Side-chain replacements in a minibinder against a fungal methyltransferase-domain protein

The target is the methylated-DNA-[protein]-cysteine S-methyltransferase DNA binding domain-containing protein from Agaricomycetes.

Target sequence: MDIAEFHAKVYHVVRQIPPQHVTSYGHIAKLIGMPNYSRHVGQALKFLPANVNPPIPWQRIISSSGIISSRGPGTSGADVQRHALEAEGVEVTVTRGGEIRVDLRQYGWFPAVGTVDLGDEDNDQDLGDEDSDQGHVDEGNEAAEA

Starting minibinder: SPDERLERRLERRLRRLERLLAREARFHAEYAARLDRGEGVDPGDPGWSAADVPALKRRMQYQVRLYERRERTRRRLRRVRRRLQ

The two are predicted to dock like this:
Amino acid sequence: MDIAEFHAKVYHVVRQIPPQHVTSYGHIAKLIGMPNYSRHVGQALKFLPANVNPPIPWQRIISSSGIISSRGPGTSGADVQRHALEAEGVEVTVTRGGEIRVDLRQYGWFPAVGTVDLGDEDNDQDLGDEDSDQGHVDEGNEAAEA
Amino acid sequence: SPDERLERRLERRLRRLERLLAREARFHAEYAARLDRGEGVDPGDPGWSAADVPALKRRMQYQVRLYERRERTRRRLRRVRRRLQ
Repeated sequence: MDIAEFHAKVYHVVRQIPPQHVTSYGHIAKLIGMPNYSRHVGQALKFLPANVNPPIPWQRIISSSGIISSRGPGTSGADVQRHALEAEGVEVTVTRGGEIRVDLRQYGWFPAVGTVDLGDEDNDQDLGDEDSDQGHVDEGNEAAEA
Repeated sequence: SPDERLERRLERRLRRLERLLAREARFHAEYAARLDRGEGVDPGDPGWSAADVPALKRRMQYQVRLYERRERTRRRLRRVRRRLQ
């Protein structure tokens, strides 16, 4: 799997995490067929596009132990991620060690491999077939090649 | 026919997207190899200074858009070819 495909699949899976639920970096890696690549999932989230609509819900990815990392996905700081989760109604607590924790039994989303759309299947969604896609990067590169 | 014209346009677009993605192949291999060694894009990681991170983000975001557009083009081409059968 090349790196652009890896990033695209990560983002596609992250968009499917339900509101008020969280999953782990490792589980995302497992779902996309790359179970040993949880760190690469974390790195992919640092490259999130800022202008997508709806926004990719990066705040819903935490450690497999239920801890919000001080180097949170897509943005800096555990406080930003905590506040985003709290804003959507996820309860967040602080442990004795100062760790910021979410109860995975209550808020976890861990679907089985093969049950989540990875965005590379031949589906009949025609959203990308609208004529508005013709005037983008490809048209600019076509002019450069002439 | 309109579908034959659409098929040719999609084929041309697909070849262009594949050439653009192929131009990035060395960057993809180098970046993946660095991650496998634990060399992410975090401050203090070898080879990726904080000053380089915005450019890396833009380049990766562009490549992801190219990949997604290639996949949409492939799907659309398959549908047109079925109609021409």

All structures and binding effects here are computed predictions, not measurements.

The starting design is the reference until a mutant improves on it. The first mutant is R13->Q/V41->Q. Binder R13, in helix 1, has no stable partner, while loop residue V41 packs against target F47 and makes a backbone hydrogen bond to target Q43. Predicted affinity falls. The binder shifts, and Q13 bonds to the target's G135 backbone, but Q41 loses the valine's contacts, probably the greater cost.

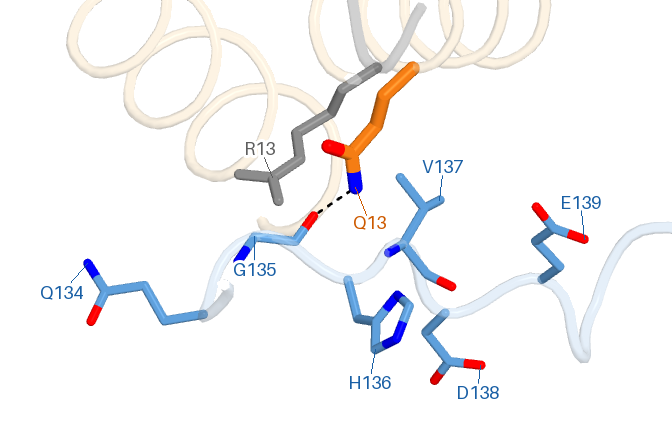
R13->Q near target G135, H136 and V137, with the old side chain gray, the new one orange and target residues blue. Only one of the repeated predictions is pictured each time, with dashes for its possible hydrogen bonds; a bond that most other predictions lack is treated as absent in the text.

K57->E/E68->D alters helix 3, where K57 rests on target F47 and E68 grazes target A8. The pair is predicted to be very damaging. No reliable binding pose emerges, so contacts cannot show why.

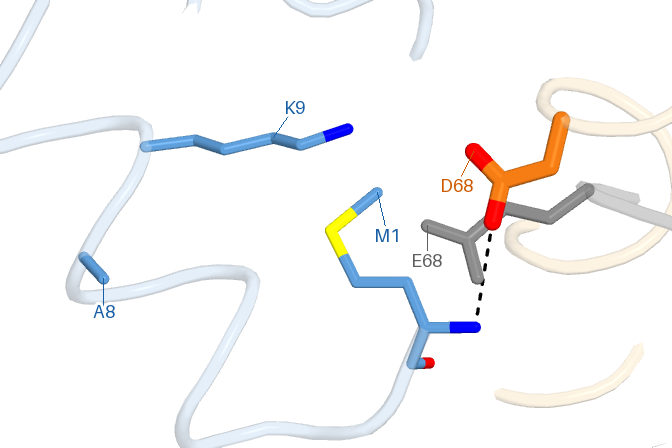
E68->D near target A8 and K9.

K57->W/Y62->W replaces the same lysine on target F47, along with a helix 3 tyrosine lacking stable contacts. Predicted affinity decreases sharply, and placement is again uncertain. Both mutants remove K57, which suggests that its long, positive side chain matters.

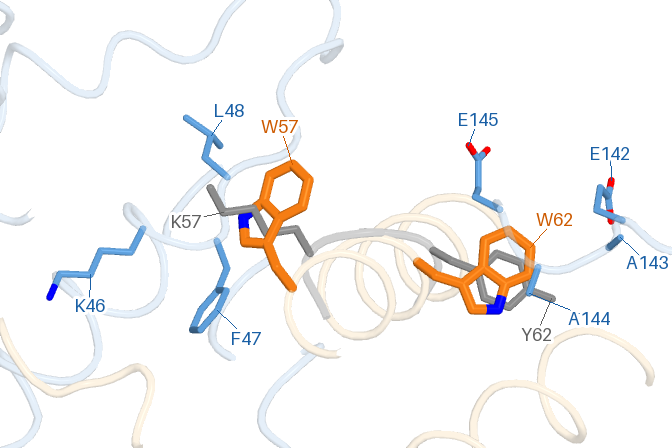
K57->W/Y62->W with target F47 and E142 through E145.

In L56->R/Y67->F, also on helix 3, L56 brushes target F47 and Y67 lies against target A4, E5 and A8. This mutant is inferior by the score. The pose moves, F67 retains the tyrosine's packing, and R56 finds no lasting partner. Either the missing hydroxyl or the added charge could be responsible.

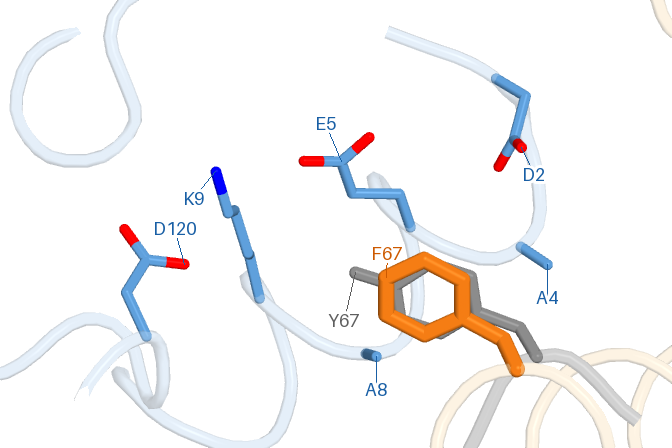
Y67->F beside target A4, E5 and A8.

G38->Q/M60->H changes a loop glycine whose backbone bonds to target R39, and a helix 3 methionine nestled among target I3, H7 and F47. Predicted affinity falls steeply. Q38 keeps the backbone bond. In a shifted pose, H60 hydrogen-bonds to target H7 and Y11 but leaves I3 and F47, suggesting that polar bonds substitute poorly for nonpolar packing here.

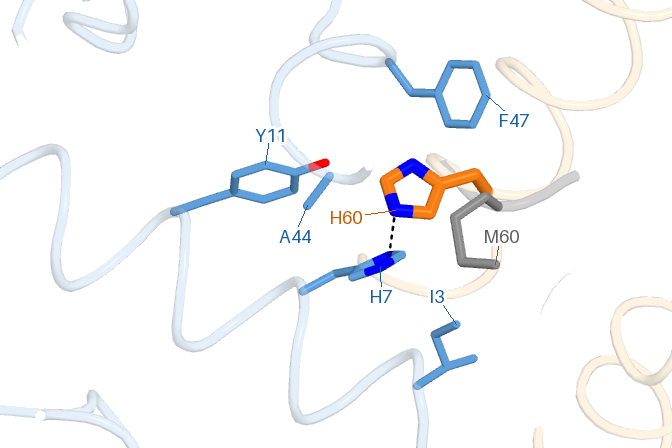
M60->H among target I3, H7, Y11 and F47.

R19->N/R72->H replaces an unengaged helix 1 arginine and a helix 3 arginine that skims target D129 and D133. The change is predicted to be harmless, but is not kept. N19 stays free and H72 only grazes target S132, so both positions seem peripheral.

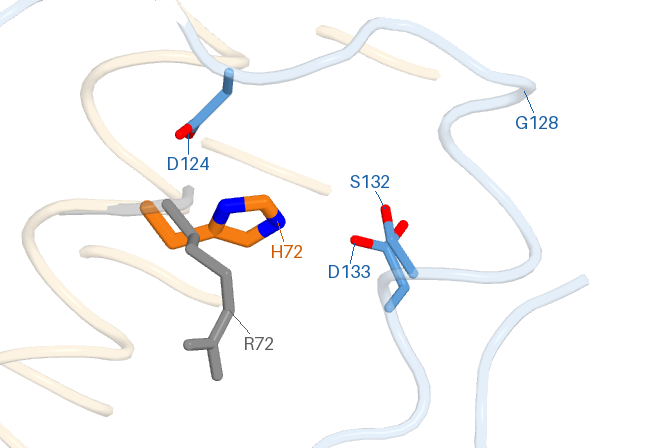
R72->H near target S132 and D133.

L6->E/A32->Q lies in helix 1, where L6 has no stable contact and A32 just reaches target H40. Predicted affinity rises, and this mutant becomes the reference. E6 remains unengaged, while the longer, polar Q32 hydrogen-bonds to target H40, making it the likelier contributor. Binder D42 also gains a hydrogen bond to target Q43, and binder D45 a salt bridge to target R39.

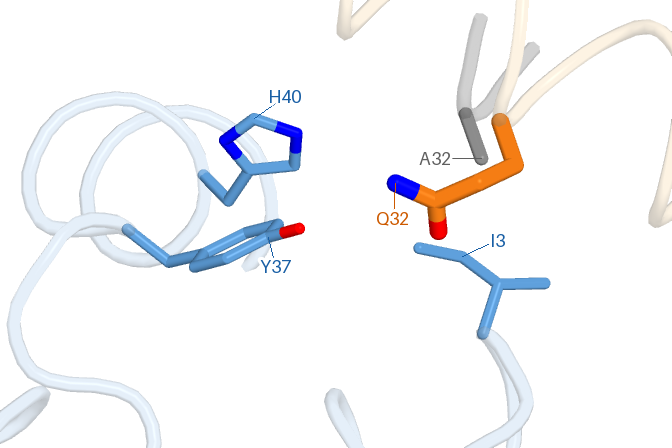
A32->Q near target I3, Y37 and H40.

R13->T/R79->S removes arginines that now bond to the target's backbone, from helix 1 to D131 and from helix 3 to N123 and D126. It is predicted to be harmful. Neither short replacement holds a contact, so reach and positive charge may both help along the target's acidic tail.

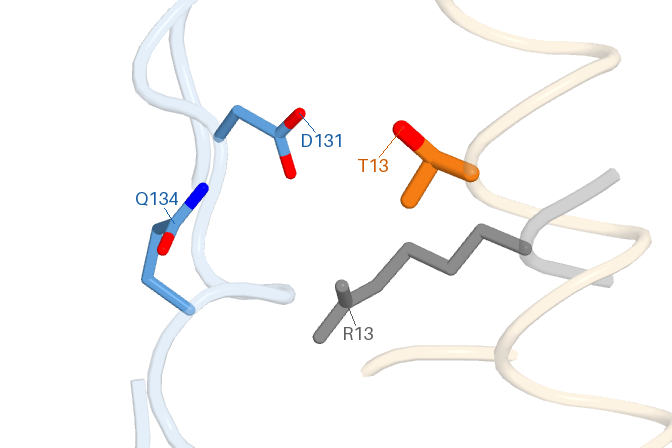
R13->T near target D131 and Q134.

In D36->A/R78->P, helix 1 residue D36 hydrogen-bonds to target H40, and helix 3 residue R78 lightly touches target D122. The mutant is far inferior by the score. Neither new residue engages, and the binder shifts, separating its Q32 and L35 from target H40 as well. Proline may additionally disturb helix 3.

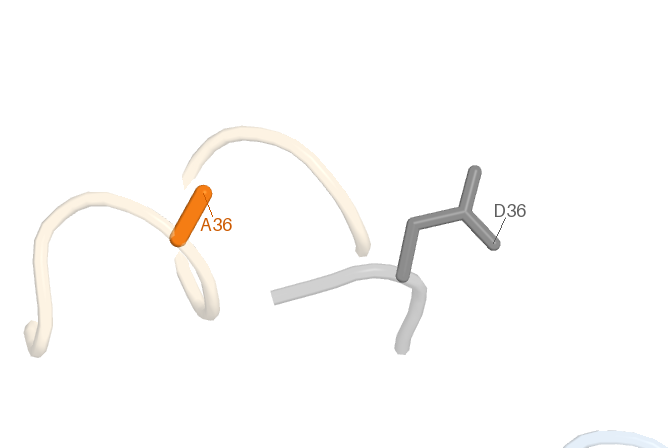
D36->A, with the old binder laid onto the new pose and no target residue close enough to draw.

R13->H/Y67->T replaces the arginine bonded to target D131 and the ring covering target A4, E5 and A8. Predicted affinity decreases greatly. There is no dependable pose to inspect, but threonine is plausibly too small to cover that patch.

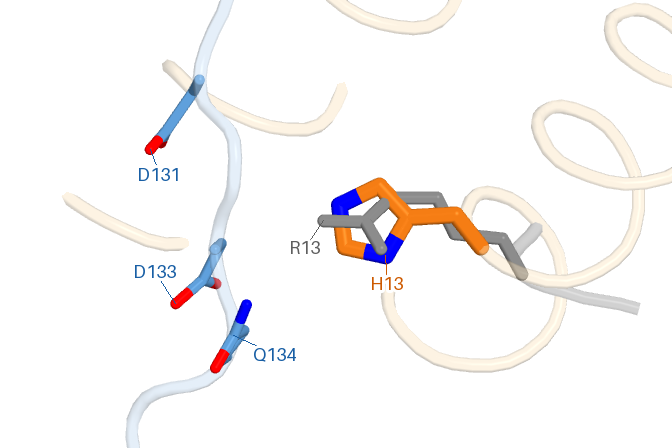
R13->H near target D131, D133 and Q134.

H28->F/D36->G changes two helix 1 residues, touching target I3 and H40 respectively. The pair is predicted to be damaging. F28 still meets target I3, but G36 has no partner, and binder Q32 and L35 again leave target H40. The repetition suggests that D36 helps position this helix.

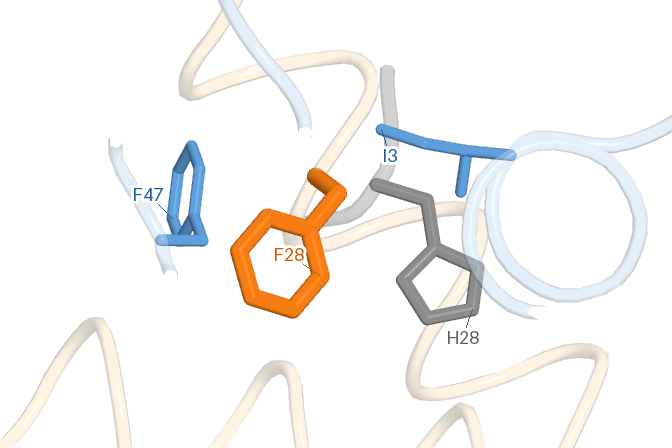
H28->F near target I3 and F47, with the old binder laid onto the new pose.

D36->G/K57->R replaces the aspartate bonded to target H40 and the lysine lying on target F47. Predicted affinity falls markedly. R57 preserves the packing and adds a bond to the target's L48 backbone, yet the same helix 1 contacts disappear. Losing D36 probably contributes, though arginine may carry its own cost.

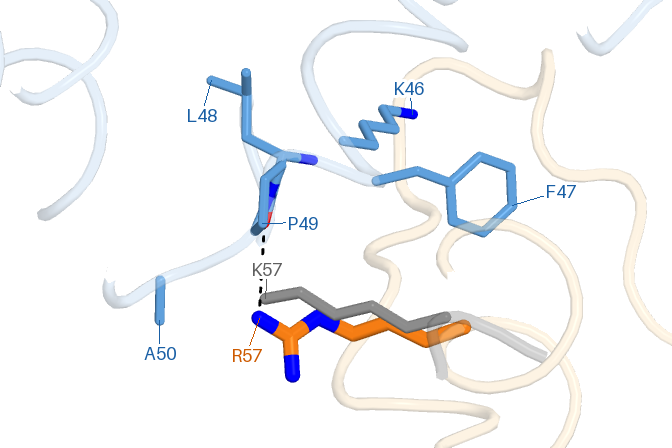
K57->R beside target F47 and L48.

L35->F/G47->L enlarges a helix 1 leucine set against target H40 and Q43, and a helix 2 glycine without stable contacts. This mutant is superior by the score and becomes the reference. F35 keeps both partners and adds packing and a backbone hydrogen bond to target R39, while L47 stays free. As the pose adjusts, binder Q32 trades target H40 for I3 and Q43, and binder W48 meets target K46. The broader ring plausibly fills this surface better, although it is not tested alone.

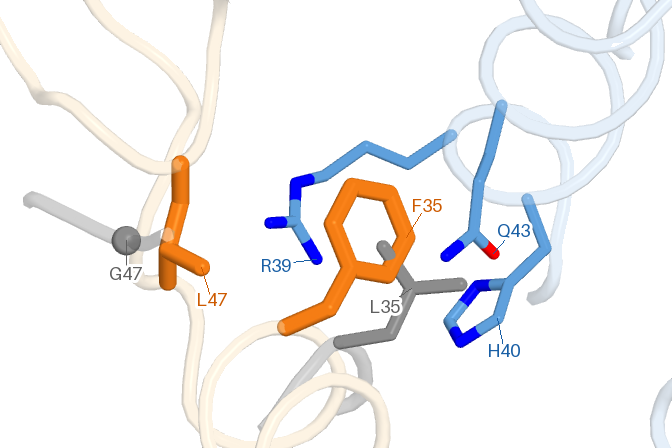
L35->F/G47->L with target R39, H40 and Q43.

Q32->L/F35->L replaces the glutamine touching target I3 and Q43 and the ring spanning target R39, H40 and Q43. It is predicted to be very harmful. The pose shifts: L32 retains target I3 but cannot hydrogen-bond to Q43, and L35 stops packing against target R39 while keeping the backbone bond. Both losses may matter.

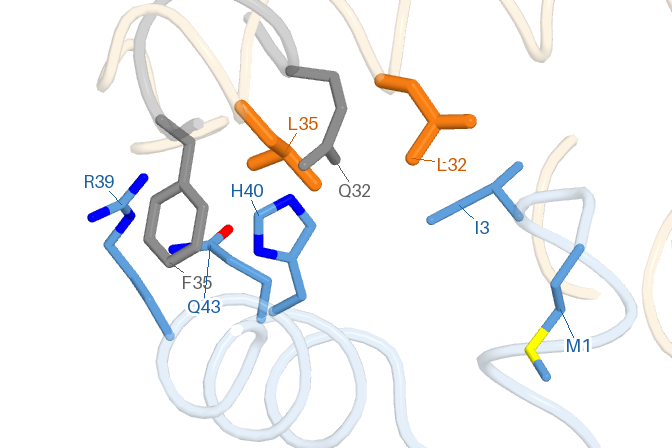
Q32->L/F35->L with target I3, R39, H40 and Q43.

R23->I/Y62->K changes an unengaged helix 1 arginine and a helix 3 tyrosine that brushes target A143 and A144. Predicted affinity is essentially unchanged, and the reference stays. Neither new residue holds a contact, so little seems to be gained or lost.

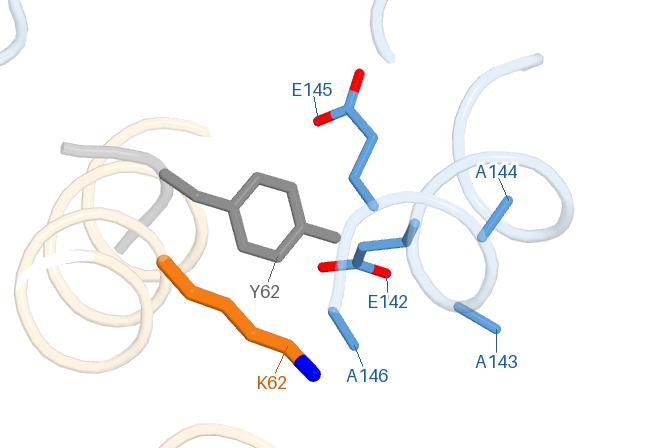
Y62->K near target A143 and A144.

In G38->K/L56->I, the loop glycine lightly touches target R39 and the helix 3 leucine skims target F47. The pair is predicted to be tolerated, but is not carried forward. K38 packs against target R39, while I56 remains marginal. This tolerance at position 38 points to M60->H as the likelier problem in G38->Q/M60->H.

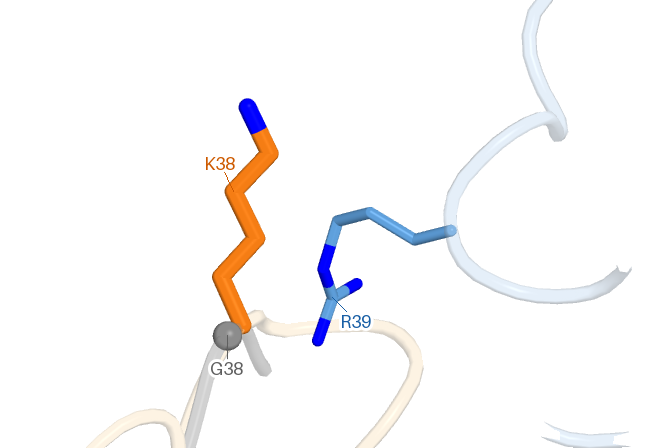
G38->K beside target R39.

A50->L/Q63->Y alters a helix 2 alanine with no lasting partner and a helix 3 glutamine resting on target A4. Predicted affinity increases, making this the reference. L50 stays unengaged, while Y63 covers both target I3 and A4. That wider nonpolar contact may explain the gain, even though binder Q32 loses its bond to target Q43 as the pose moves.

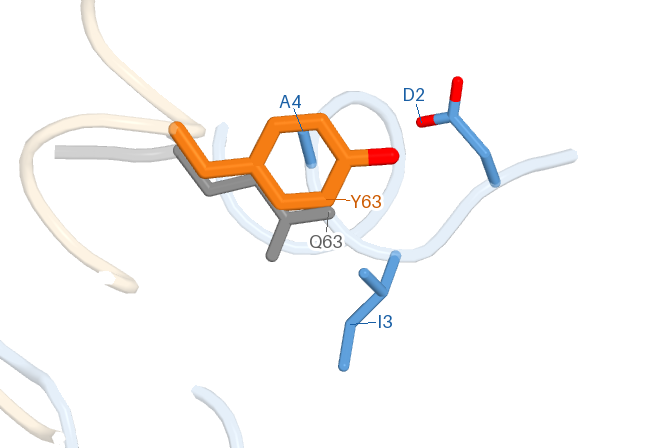
Q63->Y beside target D2, I3 and A4.

R23->S/Y67->E replaces a helix 1 arginine that now lies against target E142, and the tyrosine over target A4, E5 and A8. The result is far inferior by the score, with no trustworthy pose. Glutamate probably sacrifices the ring's packing and may also repel target E5.

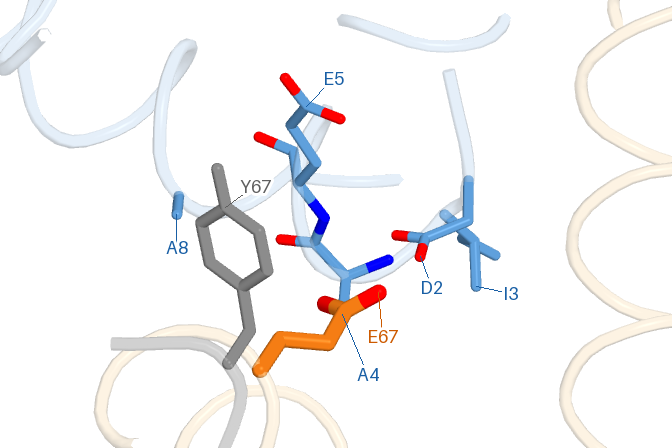
Y67->E near target A4, E5 and A8, with the mutant laid onto the reference's pose.

The best design carries L6->E/A32->Q/L35->F/G47->L/A50->L/Q63->Y. It is far superior to the start by the score, and its interface is confidently predicted.

Final sequence: SPDEREERRLERRLRRLERLLAREARFHAEYQARFDRGEGVDPGDPLWSLADVPALKRRMQYYVRLYERRERTRRRLRRVRRRLQ

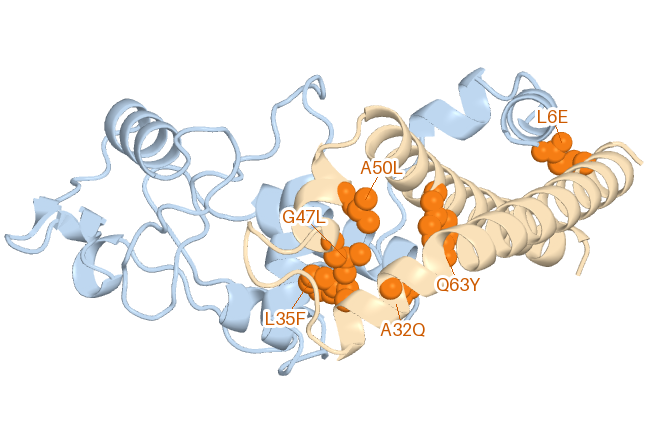
The final complex, with the target pale blue, the binder pale orange and side chains that differ from the start as orange spheres.

The predictions favor a binder whose helix 3 covers the target's first helix and F47, using nonpolar M60 and V64, aromatic Y63 and Y67, and lysine at 57. On binder helix 1, they favor glutamine at 32, an aromatic ring at 35 against target R39, H40 and Q43, and aspartate at 36 to bond with target H40. Arginines such as binder R79 appear to suit the acidic tail, while binder positions 19, 38 and 72 seem more permissive.

Because the replacements come in pairs, these individual roles are inferences. With that caution, the predictions argue against a small or acidic residue at binder position 67, histidine at 60, glutamate or tryptophan at 57, leucines together at 32 and 35, and removal of D36.